# Side-chain swaps in a nanobody against an Mth938 domain-containing protein

The target is an Mth938 domain-containing protein from birds (Neognathae), with this sequence: MSSPEIASLSWGQMKVKGCSTTYKDCKVWPGGSRTWDWRETGTNHSPGVQPADLEEVVKKGVKTLVIGRGMSEALQVPQSTVDYLKRNGIDVLVLQTEKAVAEYNALAARGVQVGGVFHSTC

The binder is a nanobody (VHH) that starts as: EVQLVESGGGLVQPGGSLTLSCAASGSVSSDDDMAWYRQAPGKKRELVAGIESEGYTAYADSVKGRFTISRDNAKNSVYLQMNSLRAEDTAVYYCAVANDDGPAATHWGQGTLVTVSS

Co-folded model of the target and the binder:
Amino acid sequence: MSSPEIASLSWGQMKVKGCSTTYKDCKVWPGGSRTWDWRETGTNHSPGVQPADLEEVVKKGVKTLVIGRGMSEALQVPQSTVDYLKRNGIDVLVLQTEKAVAEYNALAARGVQVGGVFHSTC
Amino acid sequence: EVQLVESGGGLVQPGGSLTLSCAASGSVSSDDDMAWYRQAPGKKRELVAGIESEGYTAYADSVKGRFTISRDNAKNSVYLQMNSLRAEDTAVYYCAVANDDGPAATHWGQGTLVTVSS
């Protein structure tokens, strides 16, 4: 399964190529995507992204996981979450969301098994 | 249907100030995120400032410290206070609402022209 291209990013809107769903916050993995709903895990901007937010993507067997932490980088990514990914043998990139999308798409185009979670507002 | 009406644009001298307003109506909610974009002639539309329903804000580097976004949820309105205006701020400014009531979508106003010129 290949990692799908993120076709567009704007404030509060993301589109994944080949997917009819438009997302505000988005999870992507080789072969799929869905809404990243912070209510499922109780995530807030602080203390930020939890391992539970990433578990679904991790279980898809990705080599690299890109985290888009918002347009103003308001979404925190605690060290415990980074350590969770490292324990699972996953290379992690934590970036401002525009840069995160660009890097994710570059990795996907090279055939890397890349996944990501992206926050398209602050 | 979402309708966005921008106002407050005009001609101003460098170093001056303007306040842009955007009134949102129709299928809008205080939970919707709001933003200002701008487009100068020959350039891509770019994010200027965004504000989430929870109050978090984002600013383009070029406007940080000079522009302030705010919202009035009772009026479904978003504002952009622009201070210390420069010639490069000349653009059509667009209000945007990120609605996720169903499929997520960005809705745009018609724009208001800001011209910074001596």
């Amino acid at each position: 399964m290949s990692s799908p291209e993120i076709a567009s990013l704007s404030w509060g809107q993301m589109k994944v190529k080949g997917c009819s769903t438009t997302y505000k916050d988005c999870k992507v993995w080789p072969g799929g995507s869905r809404t990243w709903d912070w209510r499922e895990t109780g995530t807030n901007h602080s203390p930020g992204v939890q391992p539970a937010d990433l578990e679904e993507v991790v279980k898809k067997g990705v080599k690299t996981l890109v985290i888009g932490r918002g347009m103003s980088e308001a979404l925190q990514v605690p060290q415990s979450t980074v350590d969770y990914l490292k324990r699972n043998g996953i290379d992690v990139l934590v970036l401002q969301t525009e840069k995160a999308v660009a890097e994710y798409n570059a990795l996907a185009a090279r055939g890397v098994q890349v996944g990501g979670v992206f926050h398209s507002t602050c | 249907e979402v309708q966005l009406v921008e106002s407050g644009g005009g001609l101003v001298q460098p170093g001056g100030s303007l306040t842009l307003s955007c009134a949102a109506s129709g299928s809008v909610s205080s939970d919707d995120d709001m933003a200002w974009y701008r487009q100068a002639p020959g350039k891509k539309r770019e994010l200027v400032a965004g504000i989430e329903s929870e109050g978090y804000t984002a600013y383009a580097d070029s406007v940080k410290g000079r522009f302030t976004i705010s919202r009035d949820n009772a009026k479904n309105s978003v504002y952009l206070q622009m201070n210390s205006l420069r010639a490069e701020d000349t653009a059509v400014y667009y209000c945007a609402v990120a609605n996720d009531d169903g499929p997520a979508a960005t809705h745009w106003g018609q724009g208001t022209l800001v011209t910074v010129s001596s």

The target's site is mostly loops, including Trp11, Gly12, Ser20 to Lys24, His45, Ser72, Ala74, Thr121 and Cys122, while strands supply Gln13, Asp25, Thr35 and His119. Numbering is sequential along each chain and follows no antibody scheme. All structures and outcomes here are computed, and none has been checked by experiment.

Each mutant is built on the current lead, initially the starting nanobody, and compared with it. Swaps are always in the binder.

## Ala35→Tyr

Ala35→Tyr, in CDR1, is disfavored by the calculation. The alanine rests against target Trp11, and the mutant cannot be placed reliably. A phenol ring probably needs more room than the tryptophan leaves.

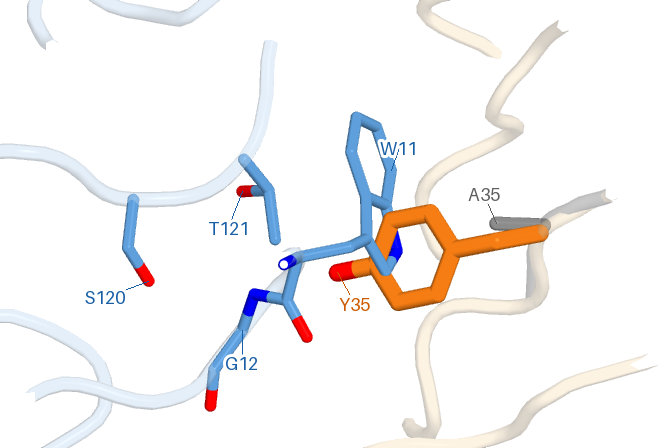
Ala35→Tyr overlaid on the lead's pose near target Trp11, Gly12 and Thr121, with the old side chain gray, the new one orange and target residues blue. In every panel, a dashed line is a polar contact in that particular model; some don't hold up in repeat predictions, and the text doesn't count them.

## Gly50→Lys

Gly50→Lys, in CDR2, comes out far behind in the prediction. Glycine only grazes target Trp11 and Cys122, and with lysine no convincing complex emerges. A long, charged side chain is likely hard to bury here.

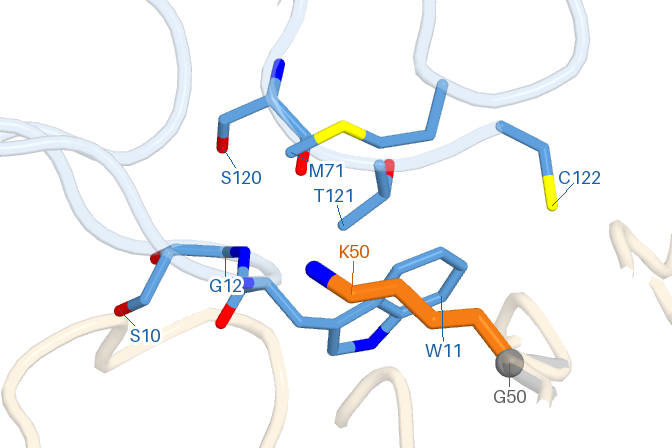
Gly50→Lys overlaid on the lead's pose near target Trp11, Met71 and Cys122.

## Asp33→Trp

With Asp33→Trp in CDR1, the modelled interface holds level. Aspartate forms a salt bridge with target Lys24 and touches Trp11 and Thr121. Tryptophan lies against Gly12, Lys24 and Thr121, while several other binder residues lose their Trp11 packing. The new nonpolar contact may offset those losses.

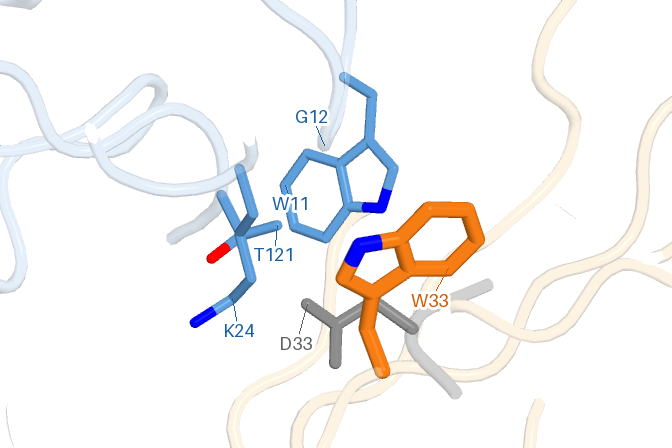
Asp33→Trp with target Trp11, Gly12, Lys24 and Thr121.

## Thr57→Gly

Thr57→Gly, in CDR2, makes little difference to the calculation. Both residues hydrogen-bond to target Ser72 through their backbone, which may be why the side chain is dispensable.

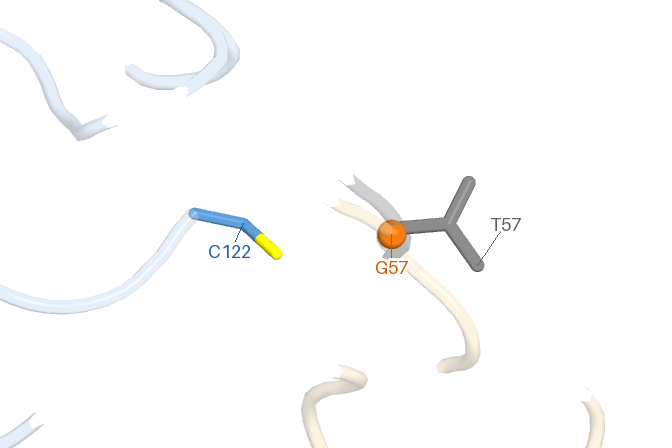
Thr57→Gly beside target Cys122.

## Met34→Ile

The CDR1 swap Met34→Ile ties with the current lead in the prediction. Either side chain only brushes target Trp11. Binder Tyr37, Glu52 and Ala58 lose their packing on that ring at no apparent cost.

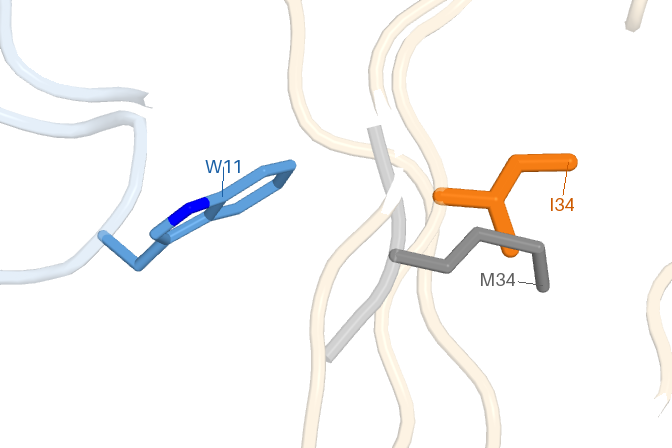
Met34→Ile beside target Trp11.

## Gly50→Val

With Gly50→Val, the modelled interface deteriorates. Glycine's light contact with target Trp11 and Cys122 gives way to an uncertain binding mode. Since both neutral valine and charged lysine lose, lack of space is the likeliest shared cause.

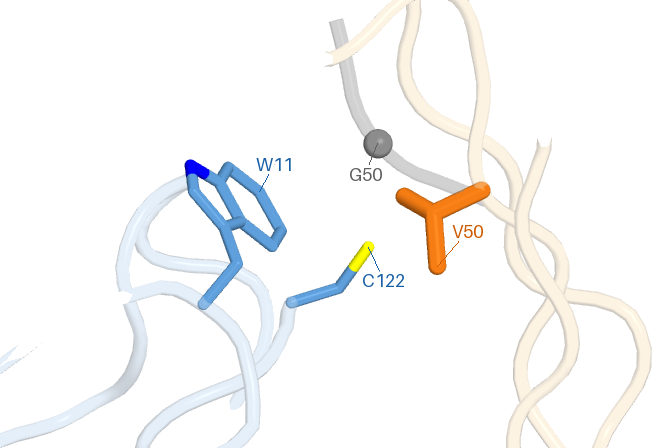
Gly50→Val with target Trp11 and Cys122.

## Thr57→Met

The calculation is indifferent to Thr57→Met. The backbone bond to target Ser72 persists, as it does with glycine, and binder Asp33 adds a hydrogen bond to target Thr121 without clear benefit.

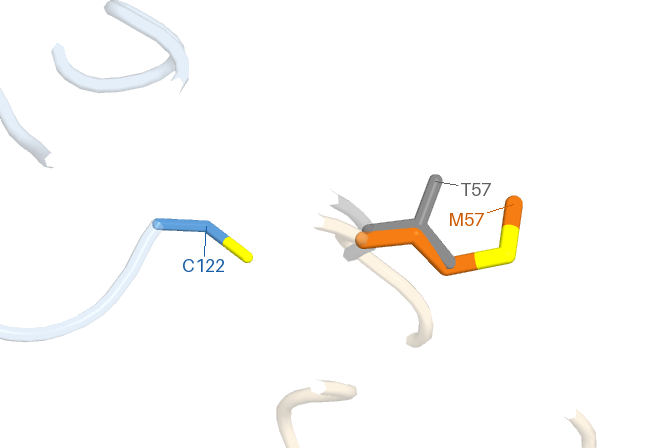
Thr57→Met beside target Cys122.

## Asp100→Glu

Asp100→Glu, in CDR3, comes out about even in the prediction. Aspartate hardly reaches target Lys24, whereas the longer glutamate forms a salt bridge with it. The pairing may only repay the cost of shedding water and ordering flexible side chains.

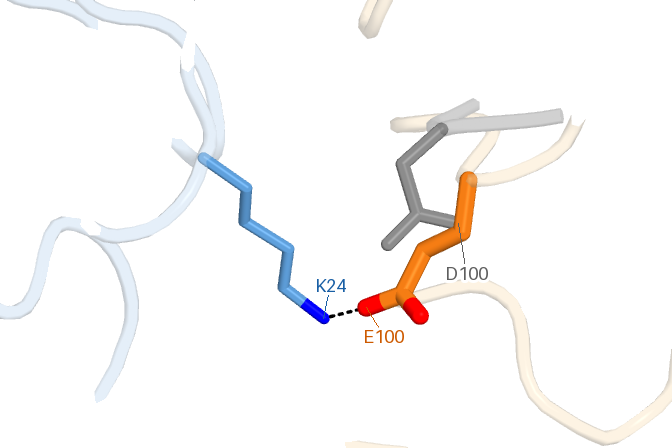
Asp100→Glu beside target Lys24.

## Met34→Leu

Met34→Leu is neither favored nor disfavored by the calculation. Like methionine and isoleucine, leucine just skims target Trp11, suggesting that the choice among these hydrophobic residues matters little.

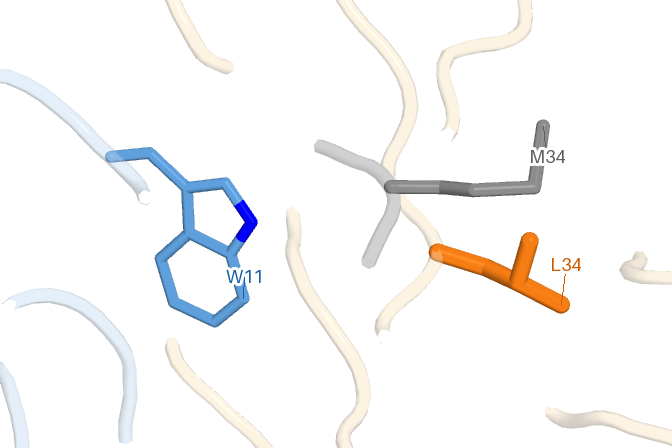
Met34→Leu beside target Trp11.

## Ala35→Phe

Ala35→Phe comes out behind in the prediction. Alanine fits against target Trp11, but the mutant has no dependable pose. Tyrosine behaves similarly, which points to ring bulk more than to the hydroxyl.

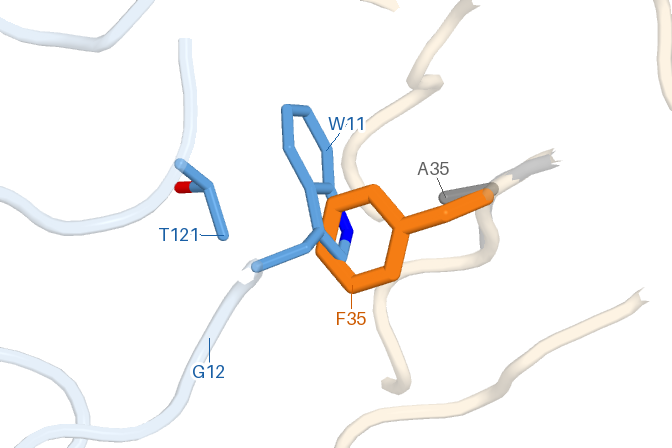
Ala35→Phe overlaid on the lead's pose near target Trp11, Gly12 and Thr121.

## Glu52→Phe and Tyr56→His

Together, the CDR2 swaps Glu52→Phe and Tyr56→His are strongly disfavored by the calculation. Glu52 hydrogen-bonds to target His45, His119, Thr121 and the Cys122 backbone, while Tyr56 leans on target His45, Ala74 and Cys122. The mutant's placement is unresolved. Phenylalanine cannot make those hydrogen bonds, a plausible cause, but neither swap is tested alone.

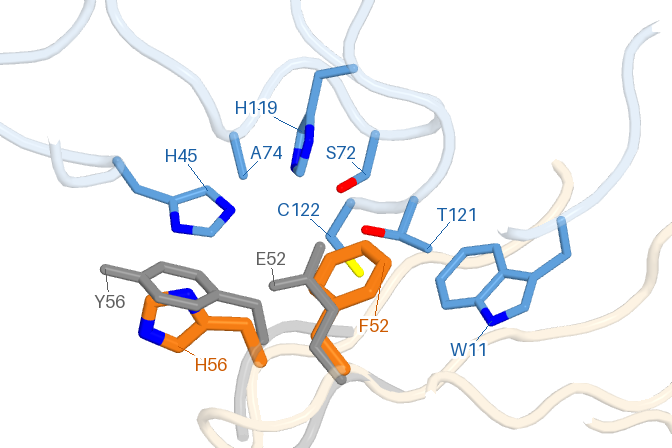
Glu52→Phe and Tyr56→His overlaid on the lead's pose near target His45, Ala74, His119, Thr121 and Cys122.

## Ala98→Leu

With Ala98→Leu in CDR3, the modelled interface improves, and this mutant becomes the current lead. Alanine touches target Trp11 and Gly12. Leucine keeps only Trp11, but its larger hydrophobic surface may fill spare room beside the ring.

Shifts elsewhere could contribute too. Binder Glu54 meets target His45, and binder Asp100 gains a backbone hydrogen bond to target Arg39, though it also nears the negative target Asp25. Binder Asp33 and Tyr37 lose some packing.

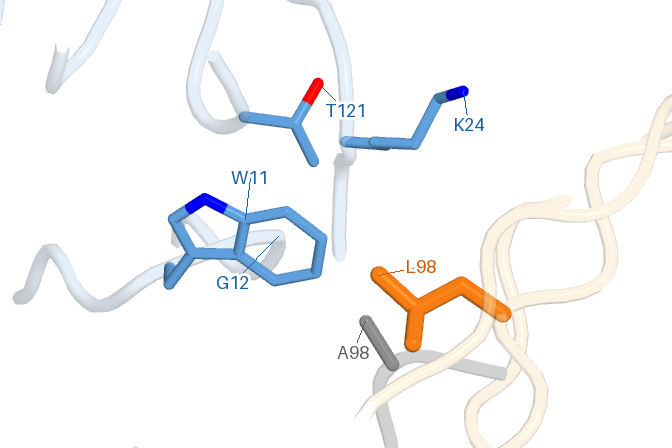
Ala98→Leu with target Trp11, Gly12, Lys24 and Thr121.

## Glu52→Gln

Glu52→Gln is disfavored by the calculation. Glutamine keeps the hydrogen bonds to target His45 and the Cys122 backbone but loses those to His119 and Thr121. The side chains are similar in size, so this polar pocket seems to prefer a carboxylate to a neutral amide.

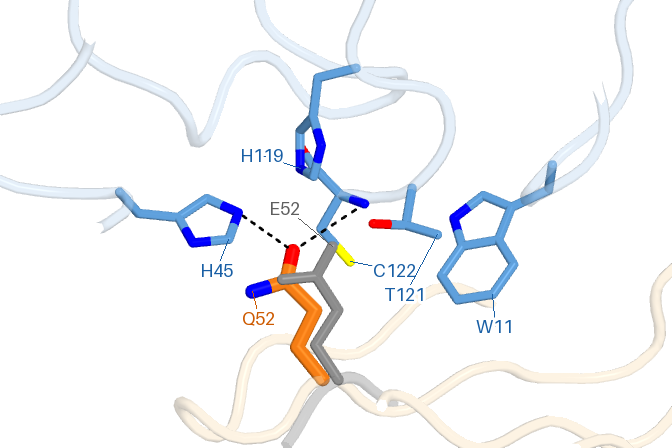
Glu52→Gln with target His45, His119, Thr121 and Cys122.

## Glu52→Met and Leu98→Gln

Combining Glu52→Met with Leu98→Gln puts the mutant far behind in the prediction, without a trustworthy pose. Methionine cannot reproduce glutamate's bonds to the target histidines, and glutamine puts a polar group where leucine meets target Trp11. Either or both could be responsible.

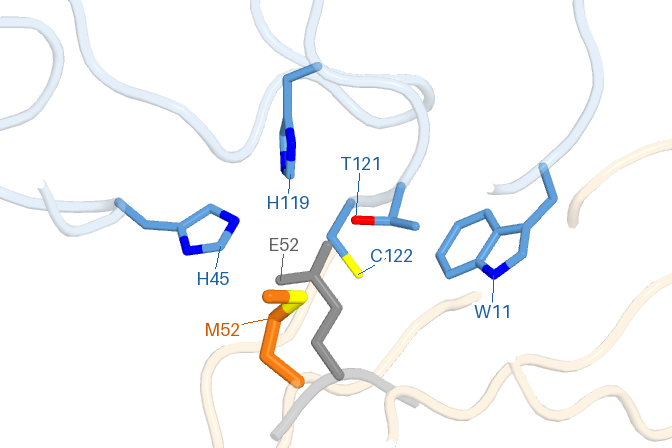
Glu52→Met with target His45, His119, Thr121 and Cys122.

## Thr106→Met

Thr106→Met, in CDR3, is strongly favored by the calculation and joins Leu98 in the current lead. Threonine scarcely contacts target Gln13, whereas methionine packs against it, probably thanks to its longer, flexible side chain. Binder Leu98 also trades target Trp11 for Lys24, and binder Thr57 regains its backbone bond to target Ser72, while the bond to target Arg39 disappears. Some of the gain may come from this resettling.

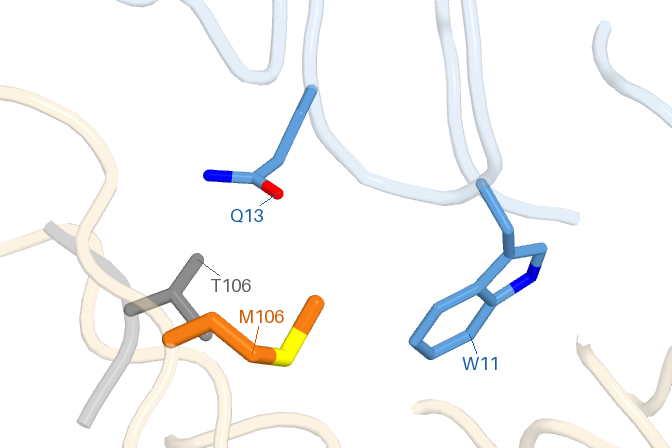
Thr106→Met with target Trp11 and Gln13.

## Thr57→Ile and Leu98→Met

With Thr57→Ile and Leu98→Met, the modelled interface deteriorates sharply. Ile57 loses the backbone bond to target Ser72 and only grazes target Cys122. Leu98 lies against target Gly12 and Lys24 in the current lead, but Met98 retains only Lys24, and binder Ala104 stops packing on target Thr22. Both CDR2 and CDR3 appear disturbed, and the swaps' effects cannot be separated.

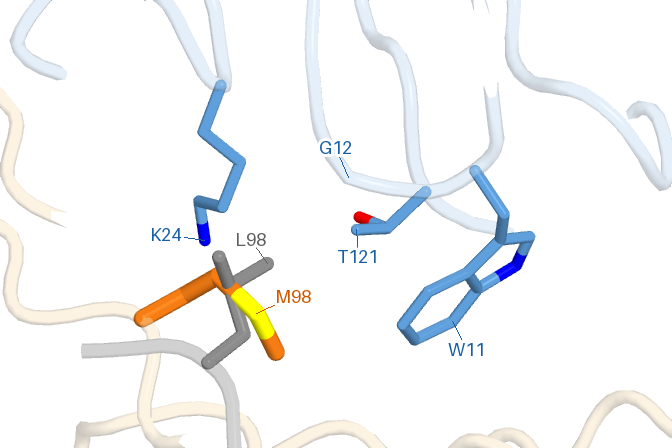
Leu98→Met with target Trp11, Gly12, Lys24 and Thr121.

## Glu52→Gln alongside Met106

On the lead carrying Met106, Glu52→Gln comes out far behind in the prediction. Glutamine here keeps the bonds to target His45, His119, Thr121 and Cys122, so the contacts do not explain the drop. Loss of the negative charge would fit both glutamine mutants.

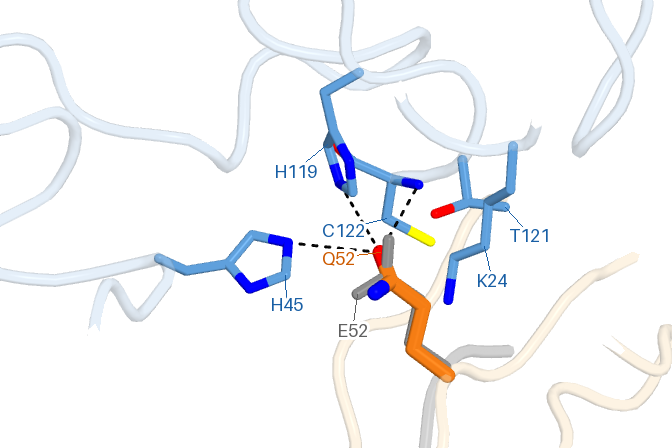
Glu52→Gln with target Lys24, His45, His119, Thr121 and Cys122.

## Asp100→Thr

Asp100→Thr leaves the prediction essentially unchanged and is not kept. Threonine still touches target Lys24 and removes the negative charge near target Asp25, so that repulsion seems to cost little.

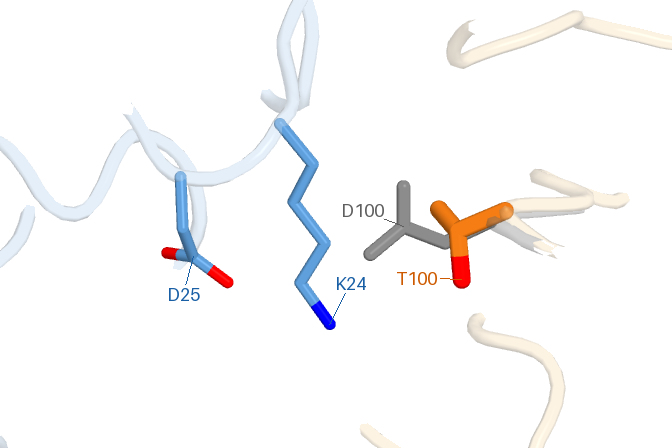
Asp100→Thr with target Lys24 and Asp25.

## Pro103→Glu and Ala105→Thr

The CDR3 pair Pro103→Glu and Ala105→Thr comes out ahead in the prediction, and both enter the current lead. Proline only skims target Thr22, while glutamate packs against it and hydrogen-bonds to its backbone. Ala105 has no steady partner, and Thr105 just brushes target Gln13. The backbones of binder Gly102 and Ala104 gain hydrogen bonds to target Thr35 and Gln13, respectively. The loop may be settling more closely, though neither swap can be credited individually.

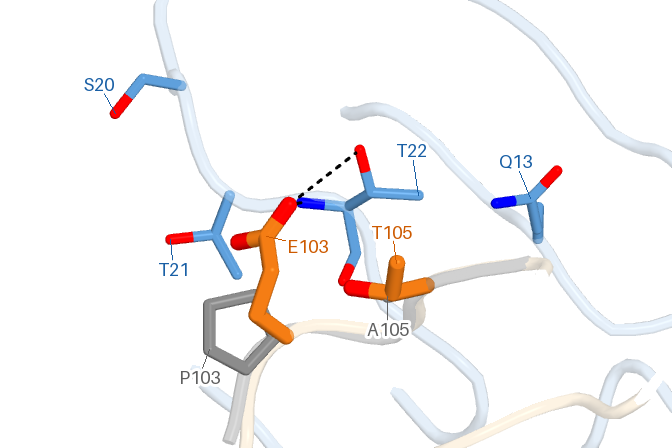
Pro103→Glu and Ala105→Thr with target Gln13, Ser20, Thr21 and Thr22.

## The resulting design

The best design of the series carries Ala98→Leu, Pro103→Glu, Ala105→Thr and Thr106→Met, all in CDR3. It comes out far ahead of the start in the prediction, with a confidently modelled interface.

Its sequence is: EVQLVESGGGLVQPGGSLTLSCAASGSVSSDDDMAWYRQAPGKKRELVAGIESEGYTAYADSVKGRFTISRDNAKNSVYLQMNSLRAEDTAVYYCAVLNDDGEATMHWGQGTLVTVSS

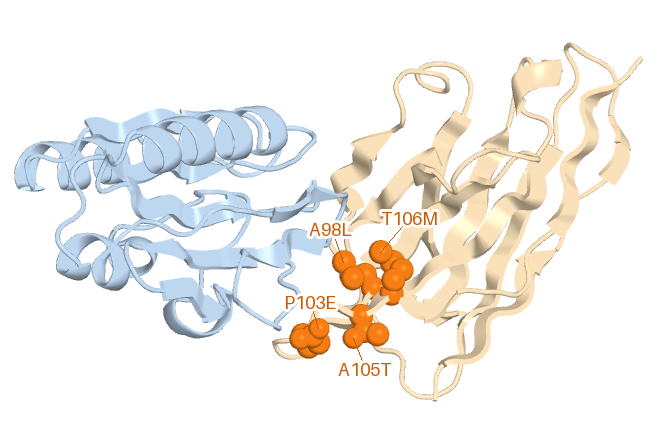
The whole final complex, with the target pale blue, the binder pale orange and side chains that differ from the start as orange spheres.

## What this target wants from a binder

The predictions favor glutamate at binder position 52, facing target His45, His119, Thr121 and Cys122, with binder Tyr56 packed alongside. In CDR3 they favor leucine at 98 against target Gly12 and Lys24, and methionine at 106 against target Gln13. Binder Glu103 and Thr105 are favored as a pair, in a loop whose backbone bonds to target Gln13, Thr22 and Thr35.

Beside target Trp11, the calculation prefers small binder residues, namely Ala35 and Gly50. Binder positions 33, 34 and 100 tolerate the swaps tried, and gaining or losing a salt bridge to target Lys24 there changes little. Position 57 accepts glycine or methionine, both of which preserve its backbone bond to target Ser72.

For a better predicted interface, avoid added bulk at 35 or 50, the Ile57 and Met98 combination, and replacing Glu52, even with glutamine.